# Side-chain swaps in a nanobody against a cyanobacterial globin

An aspartate on one of the target's helices stood out in the starting model, where a tyrosine, an isoleucine and an arginine of the binder all met it. The target was a globin domain-containing protein from Cyanophyceae, and the binder was a nanobody (VHH). All structures and effects on binding described here were computed, and none was measured in the laboratory.

Target sequence: MSLNVEVLEQSFQQVKPRASEFVTSFYDHLFIAHPEVKPLFANIDMARQHKMLLNALVLVVENLRKPEVLGQALKGLGARHVGYGASPQHYGAVGEALLVTFEEYLQQDWTPEVKQAWLGAFEVIEAEMLQGAGEVPSIA

Starting nanobody: QLQLVESGGGLVQAGGSLRLSCTASGSTYISGWFRQGPGKEREFVAVIRASTGFTYYVDSVKGRFTISRDNAKNTLYLQMNSLKSEDTAVYYCAAIGEGGGGELYWGKGTRVTVSS

A model of the two together, with the target as the first chain:
């Protein structure tokens, strides 16, 4: 699946001036729609977590045309999330909450084309992060 | 400690309407409705954000259900129209309270039965 880079960039630029609000709204949607993930955040500084999510989204959008850089960064992010106790099924909940939050902030600009672009991006993000989380040392 | 009390459930014929209410003991930041049908997991139905009025619904109820709130009364509503037998469930109110550290609170539920 190829990424629609221009649509992703343009839609993210609309959100970026309100990025702090966007991230707060994302966690609201995540926790209300998927309350089973809330315990994973019980001992986490949520202000720091908000910054980390924003930085991850910016990293993705700014490196859409550099797939090797993006892939390695996402694998590293996925590996670090294993240490927090996150599991692969939690990425689905995250993706759904992100889509709802984009709908909230893009409003009339949340078109089927924009939705499909972000669905594709989340599939790539999830795949790369899971690969980083599940990598096994080589057999020597 | 945020307390939530649902009311308005009952028996209704398919195609009918019902309005659920949920009164909160304090201000809520984001609130919504869930339901649990016979033998099923609890599922998301609808959510409303207090500050913007933004609403979001599960696809199966779009166009039939409307979530709303009365901020002065700390009351959340779910207007359910064109009810179907598949809507039979215990309906739960859930909310995150202002100043509550993001904790999600639940009501005890109100039963809705849709007969054919």
């Amino acid at each position: 699946m190829s990424l629609n880079v221009e649509v992703l960039e343009q839609s993210f630029q609309q959100v970026k001036p309100r990025a702090s609000e966007f991230v707060t709204s994302f966690y609201d949607h995540l926790f209300i729609a998927h309350p089973e993930v809330k315990p994973l955040f019980a001992n986490i500084d949520m202000a720091r977590q908000h910054k980390m999510l924003l930085n991850a989204l910016v990293l993705v959008v700014e490196n859409l045309r550099k797939p090797e850089v993006l892939g390695q960064a996402l694998k590293g992010l996925g590996a670090r999330h294993v240490g927090y106790g996150a599991s692969p099924q939690h990425y689905g909940a995250v993706g759904e909450a992100l889509l709802v939050t984009f709908e909230e902030y893009l409003q009339q600009d949340w078109t089927p084309e924009v939705k499909q672009a972000w669905l594709g991006a989340f599939e790539v993000i999830e795949a790369e992060m899971l690969q980083g989380a599940g990598e096994v040392p080589s057999i020597a | 400690q945020l307390q939530l009390v649902e009311s308005g459930g009952g028996l209704v014929q398919a195609g009918g309407s019902l309005r659920l209410s949920c009164t909160a003991s304090g201000s809520t930041y984001i609130s919504g409705w869930f339901r649990q049908g016979p033998g099923k997991e609890r599922e998301f139905v609808a959510v409303i954000r207090a500050s913007t009025g933004f609403t979001y619904y599960v696809d199966s109820v779009k166009g039939r259900f409307t979530i709303s709130r009365d901020n002065a009364k700390n009351t959340l509503y779910l207007q359910m129209n064109s009810l179907k037998s598949e809507d039979t469930a215990v309906y739960y109110c859930a909310a995150i309270g202002e100043g509550g550290g993001g904790e999600l609170y639940w009501g005890k539920g109100t039963r809705v039965t849709v007969s054919s």

Residues were numbered sequentially along each chain, without an antibody numbering scheme.

## Arg49→Val

The binder's Arg49 formed salt bridges with the target's Asp28 and Glu104 and hydrogen bonds to the side chain and backbone of its Ser25. With valine there, the design ranked far worse than the start. It had no reliable pose, probably because a short, nonpolar side chain could supply none of these bonds.

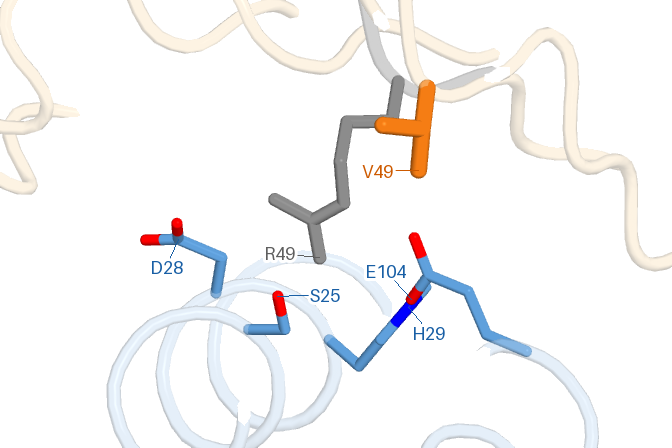
Arg49→Val, with the old side chain in gray, the new one in orange, and target Ser25, Asp28, His29 and Glu104 in blue. In every panel, a dashed line is a polar contact in that particular model; the description keeps to bonds found in a majority of the models.

## Arg49→Tyr

Tyrosine next replaced the arginine linking target Asp28 and Glu104. Predicted affinity decreased sharply from that of the start, and the nanobody's placement was uncertain. Tyrosine is large and can form hydrogen bonds, but these properties apparently could not substitute for a flexible, positively charged side chain.

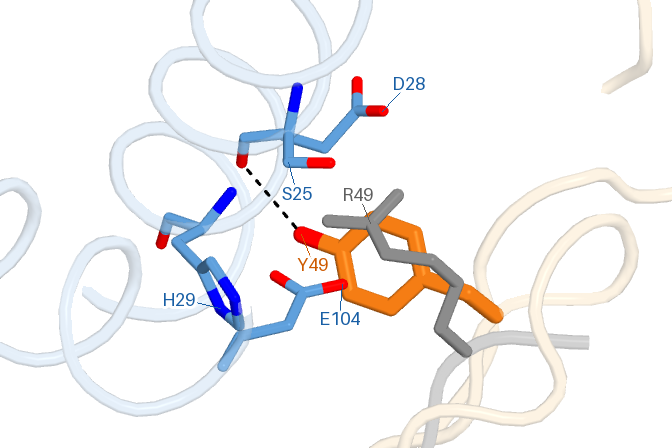
Arg49→Tyr beside target Ser25, Asp28, His29 and Glu104.

## Phe54→Asn

The ring of binder Phe54 lay against target His29, Val100, Glu103 and Glu104. Swapping it for asparagine greatly reduced predicted binding relative to the start. No dependable complex emerged, and the small polar amide was likely unable to cover the same surface.

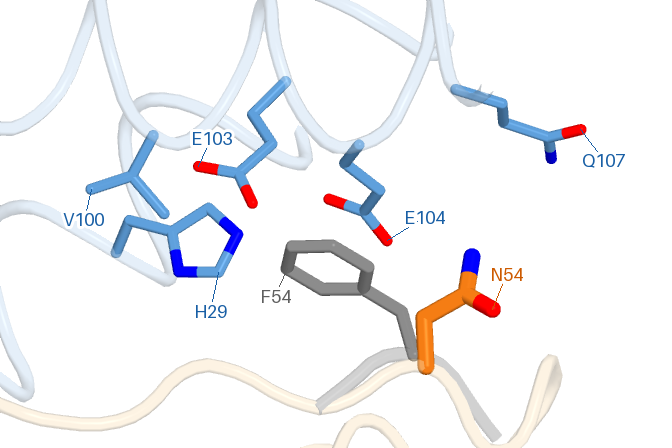
Phe54→Asn laid onto the earlier design's pose, with target His29, Val100, Glu103, Glu104 and Gln107.

## Ser31→His

Binder Ser31 only grazed target Ile32. The histidine design ranked far worse than the start and could not be positioned with confidence. So slight a contact hardly explained the loss, although the bulkier ring may have crowded the interface or the binder's own loop.

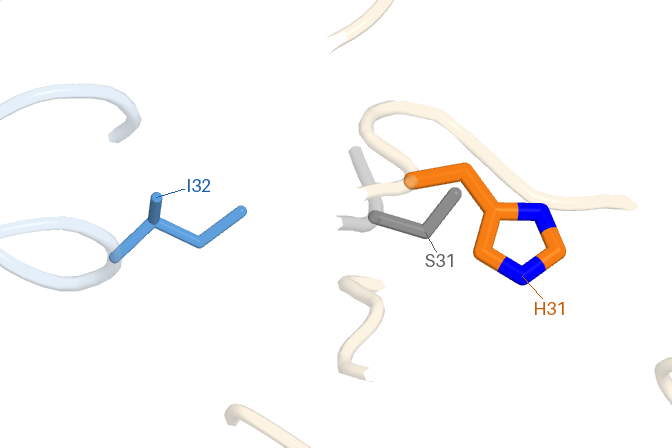
Ser31→His next to target Ile32.

## Ile30→Lys

Lysine took the place of binder Ile30, which rested against target Asp28 and Ile32. Compared with the start, predicted binding was strongly reduced, and the new contacts were unresolved. Despite the nearby aspartate, a flexible, charged chain was probably a poor replacement for isoleucine's nonpolar fit.

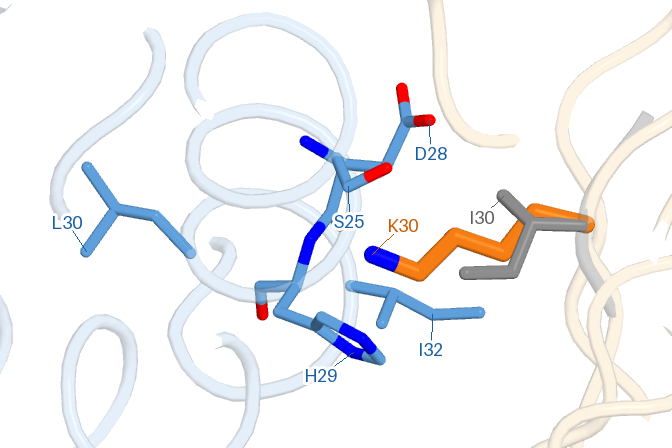
Ile30→Lys laid onto the earlier design's pose, with target Ser25, Asp28, His29, Leu30 and Ile32.

## Ile30→Glu

The same isoleucine, in contact with target Asp28 and Ile32, was swapped for glutamate. This design ranked worse than the start and gave no trustworthy pose. Losses with both charges pointed to disrupted packing, but the contacts did not explain why glutamate cost less than lysine.

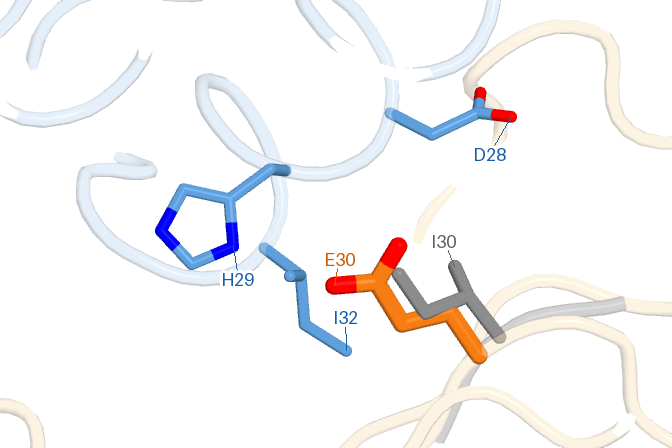
Ile30→Glu with target Asp28, His29 and Ile32.

## Arg49→Asn

Asparagine was tried in place of binder Arg49, the partner of target Ser25, Asp28 and Glu104. Predicted affinity fell far below that of the start, with no clear binding geometry. The amide can donate hydrogen bonds, but it presumably lacked the reach and charge to link the acidic side chains.

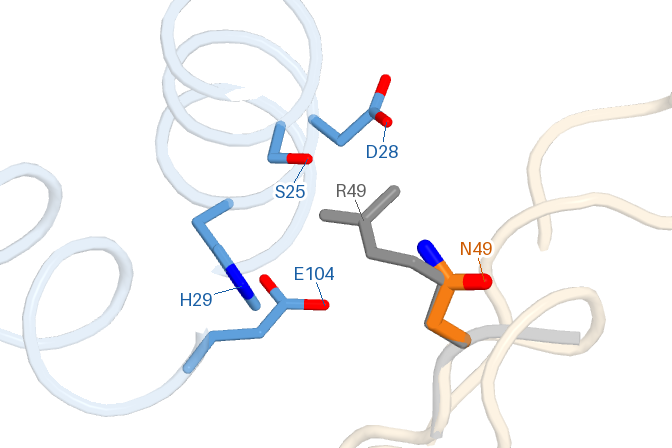
Arg49→Asn laid onto the earlier design's pose, with target Ser25, Asp28, His29 and Glu104.

## Thr52→Lys

Binder Thr52 made marginal contact with target Glu104. Lysine at this position ranked far worse than the start. The model was too uncertain to show a cause, but placing a positive charge near a glutamate was evidently not enough to help.

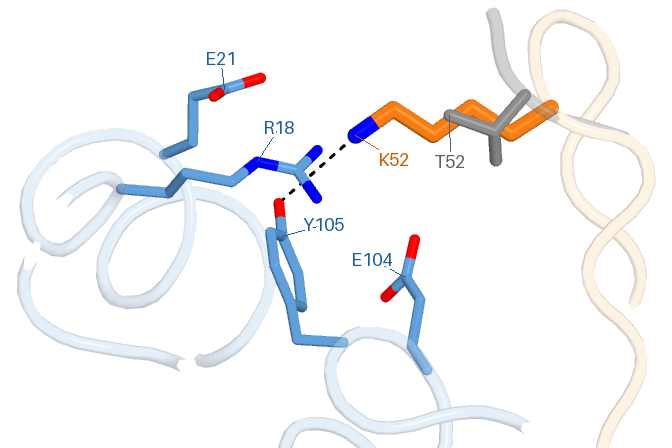
Thr52→Lys among target Arg18, Glu21, Glu104 and Tyr105.

## Arg49→Leu

Another swap put leucine where Arg49 had bonded to target Ser25, Asp28 and Glu104. Predicted binding was much reduced against the start, and the complex was poorly defined. Leucine resembles the nonpolar stem of arginine, so the loss suggested that the charged tip mattered.

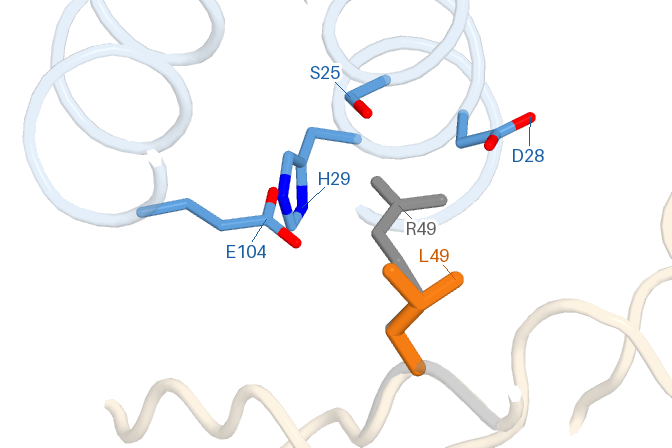
Arg49→Leu laid onto the earlier design's pose, with target Ser25, Asp28, His29 and Glu104.

## Ile30→Val

Valine, one carbon smaller, replaced the isoleucine lying against target Asp28 and Ile32. The design ranked far worse than the start and yielded no reliable contacts. Together with the charged swaps, this suggested that the position depended on isoleucine's particular shape as well as its nonpolar character.

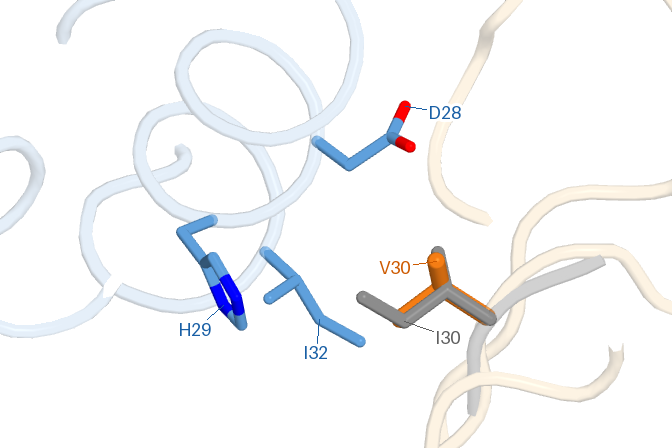
Ile30→Val near target Asp28, His29 and Ile32.

## Ser31→Gly

Glycine removed the side chain of binder Ser31, which had brushed target Ile32. Predicted binding was essentially unchanged, and the start remained the best design so far. Gly31 made no consistent contact with the target. Given the histidine result, the position seemed to need small size more than a hydroxyl group.

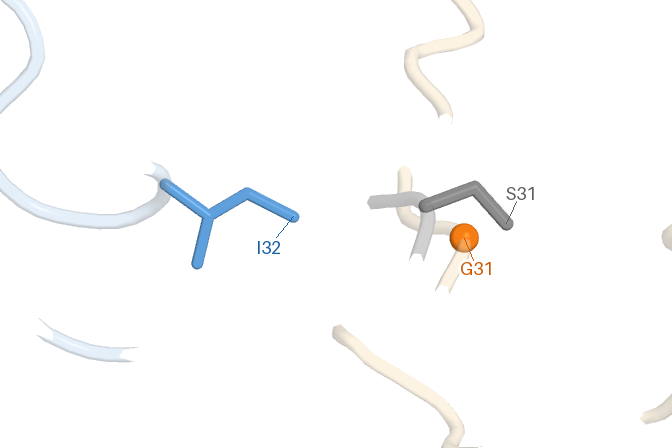
Ser31→Gly beside target Ile32.

## Tyr29→Arg

Binder Tyr29 leaned on target Asp28 and formed a hydrogen bond to it. With arginine in its place, predicted affinity increased greatly over the start. This became the best design so far, and the swap was carried forward.

Arg29 kept the contact with Asp28 and formed a salt bridge to it, while binder Ile96 also came to rest against the aspartate. Exchanging a neutral hydrogen bond for a charge pair probably suited the carboxylate better, and the added packing may have contributed.

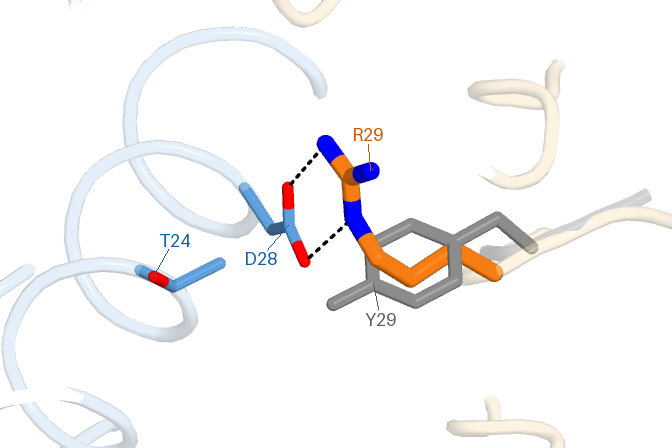
Tyr29→Arg with target Thr24 and Asp28.

## Ile96→Met

In the Arg29 design, methionine replaced binder Ile96, which touched target Asp28. The result ranked about level with the best design so far, and the swap was not kept. Met96 lay against target Phe31 and Ile32 instead, while binder Phe34 lost a contact with target Ala33. These gains and losses may have cancelled out.

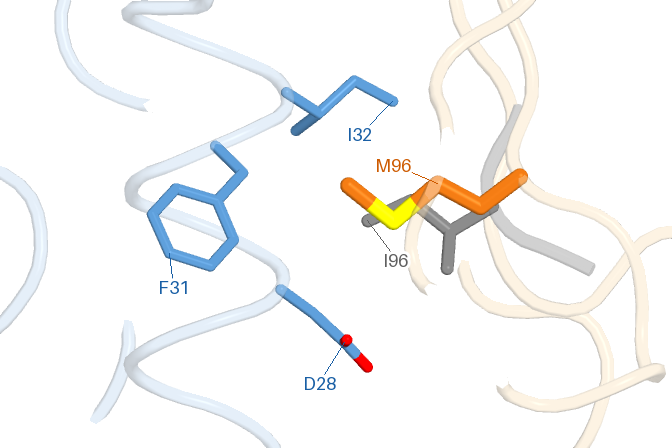
Ile96→Met alongside target Asp28, Phe31 and Ile32.

## Arg49→Glu

With Arg29 present, binder Arg49 still formed a hydrogen bond to target Ser25 and salt bridges with Asp28 and Glu104. Swapping it for glutamate severely reduced predicted binding relative to the best design so far. No convincing pose remained, probably because the reversed charge both removed the salt bridges and repelled the target's carboxylates.

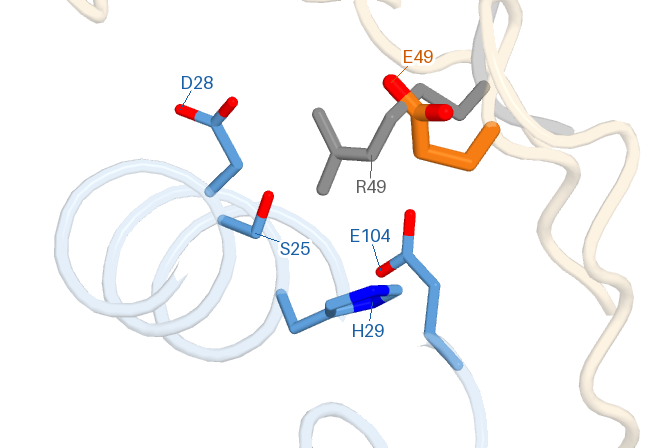
Arg49→Glu with target Ser25, Asp28, His29 and Glu104.

## Gly102→Tyr

Binder Gly102 met the target through a hydrogen bond from its own backbone to Lys38. Tyrosine here improved predicted binding over the Arg29 design, and the swap was kept.

Tyr102 retained that backbone bond and settled against target Tyr27, Asp28, Phe31, Met46 and His50. It also formed hydrogen bonds to His50 and to the backbone of target Thr24. The ring likely covered a partly nonpolar surface that glycine had left open, with the hydroxyl securing it.

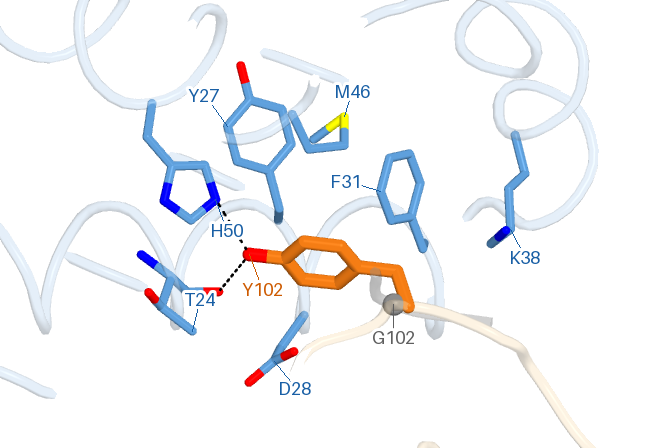
Gly102→Tyr among target Thr24, Tyr27, Asp28, Phe31, Lys38, Met46 and His50.

## Tyr29→Arg with Gly102→Tyr

The best design overall carried Tyr29→Arg and Gly102→Tyr. It ranked far better than the start, and its interface was predicted with confidence.

Final nanobody: QLQLVESGGGLVQAGGSLRLSCTASGSTRISGWFRQGPGKEREFVAVIRASTGFTYYVDSVKGRFTISRDNAKNTLYLQMNSLKSEDTAVYYCAAIGEGGGYELYWGKGTRVTVSS

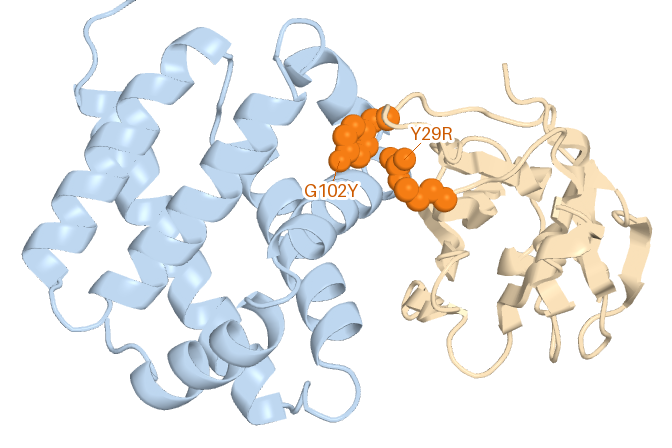
The whole final complex, with the target in pale blue, the binder in pale orange, and the Arg29 and Tyr102 side chains as orange spheres.

## What the predictions favored

The predictions favored arginine at binder positions 29 and 49, both paired with target Asp28 and the latter also with Glu104. Around these charges, they favored well-fitted packing: isoleucine at 30 against target Asp28 and Ile32, phenylalanine at 54 over His29 and Val100, and tyrosine at 102 against Tyr27, Phe31, Met46 and His50. Position 96 accepted either isoleucine or methionine. Binder Phe34, Phe44, Val47, Tyr56, Leu104 and Trp106 added nonpolar contacts across target Ile32, Ala33, Pro35 and Val100, although no swap tested them.

The changes to avoid, by these predictions, were neutral or acidic replacements for Arg49, a charged or shorter side chain at 30, a small polar one at 54, and lysine at 52. Position 31 was best left small, as serine or glycine.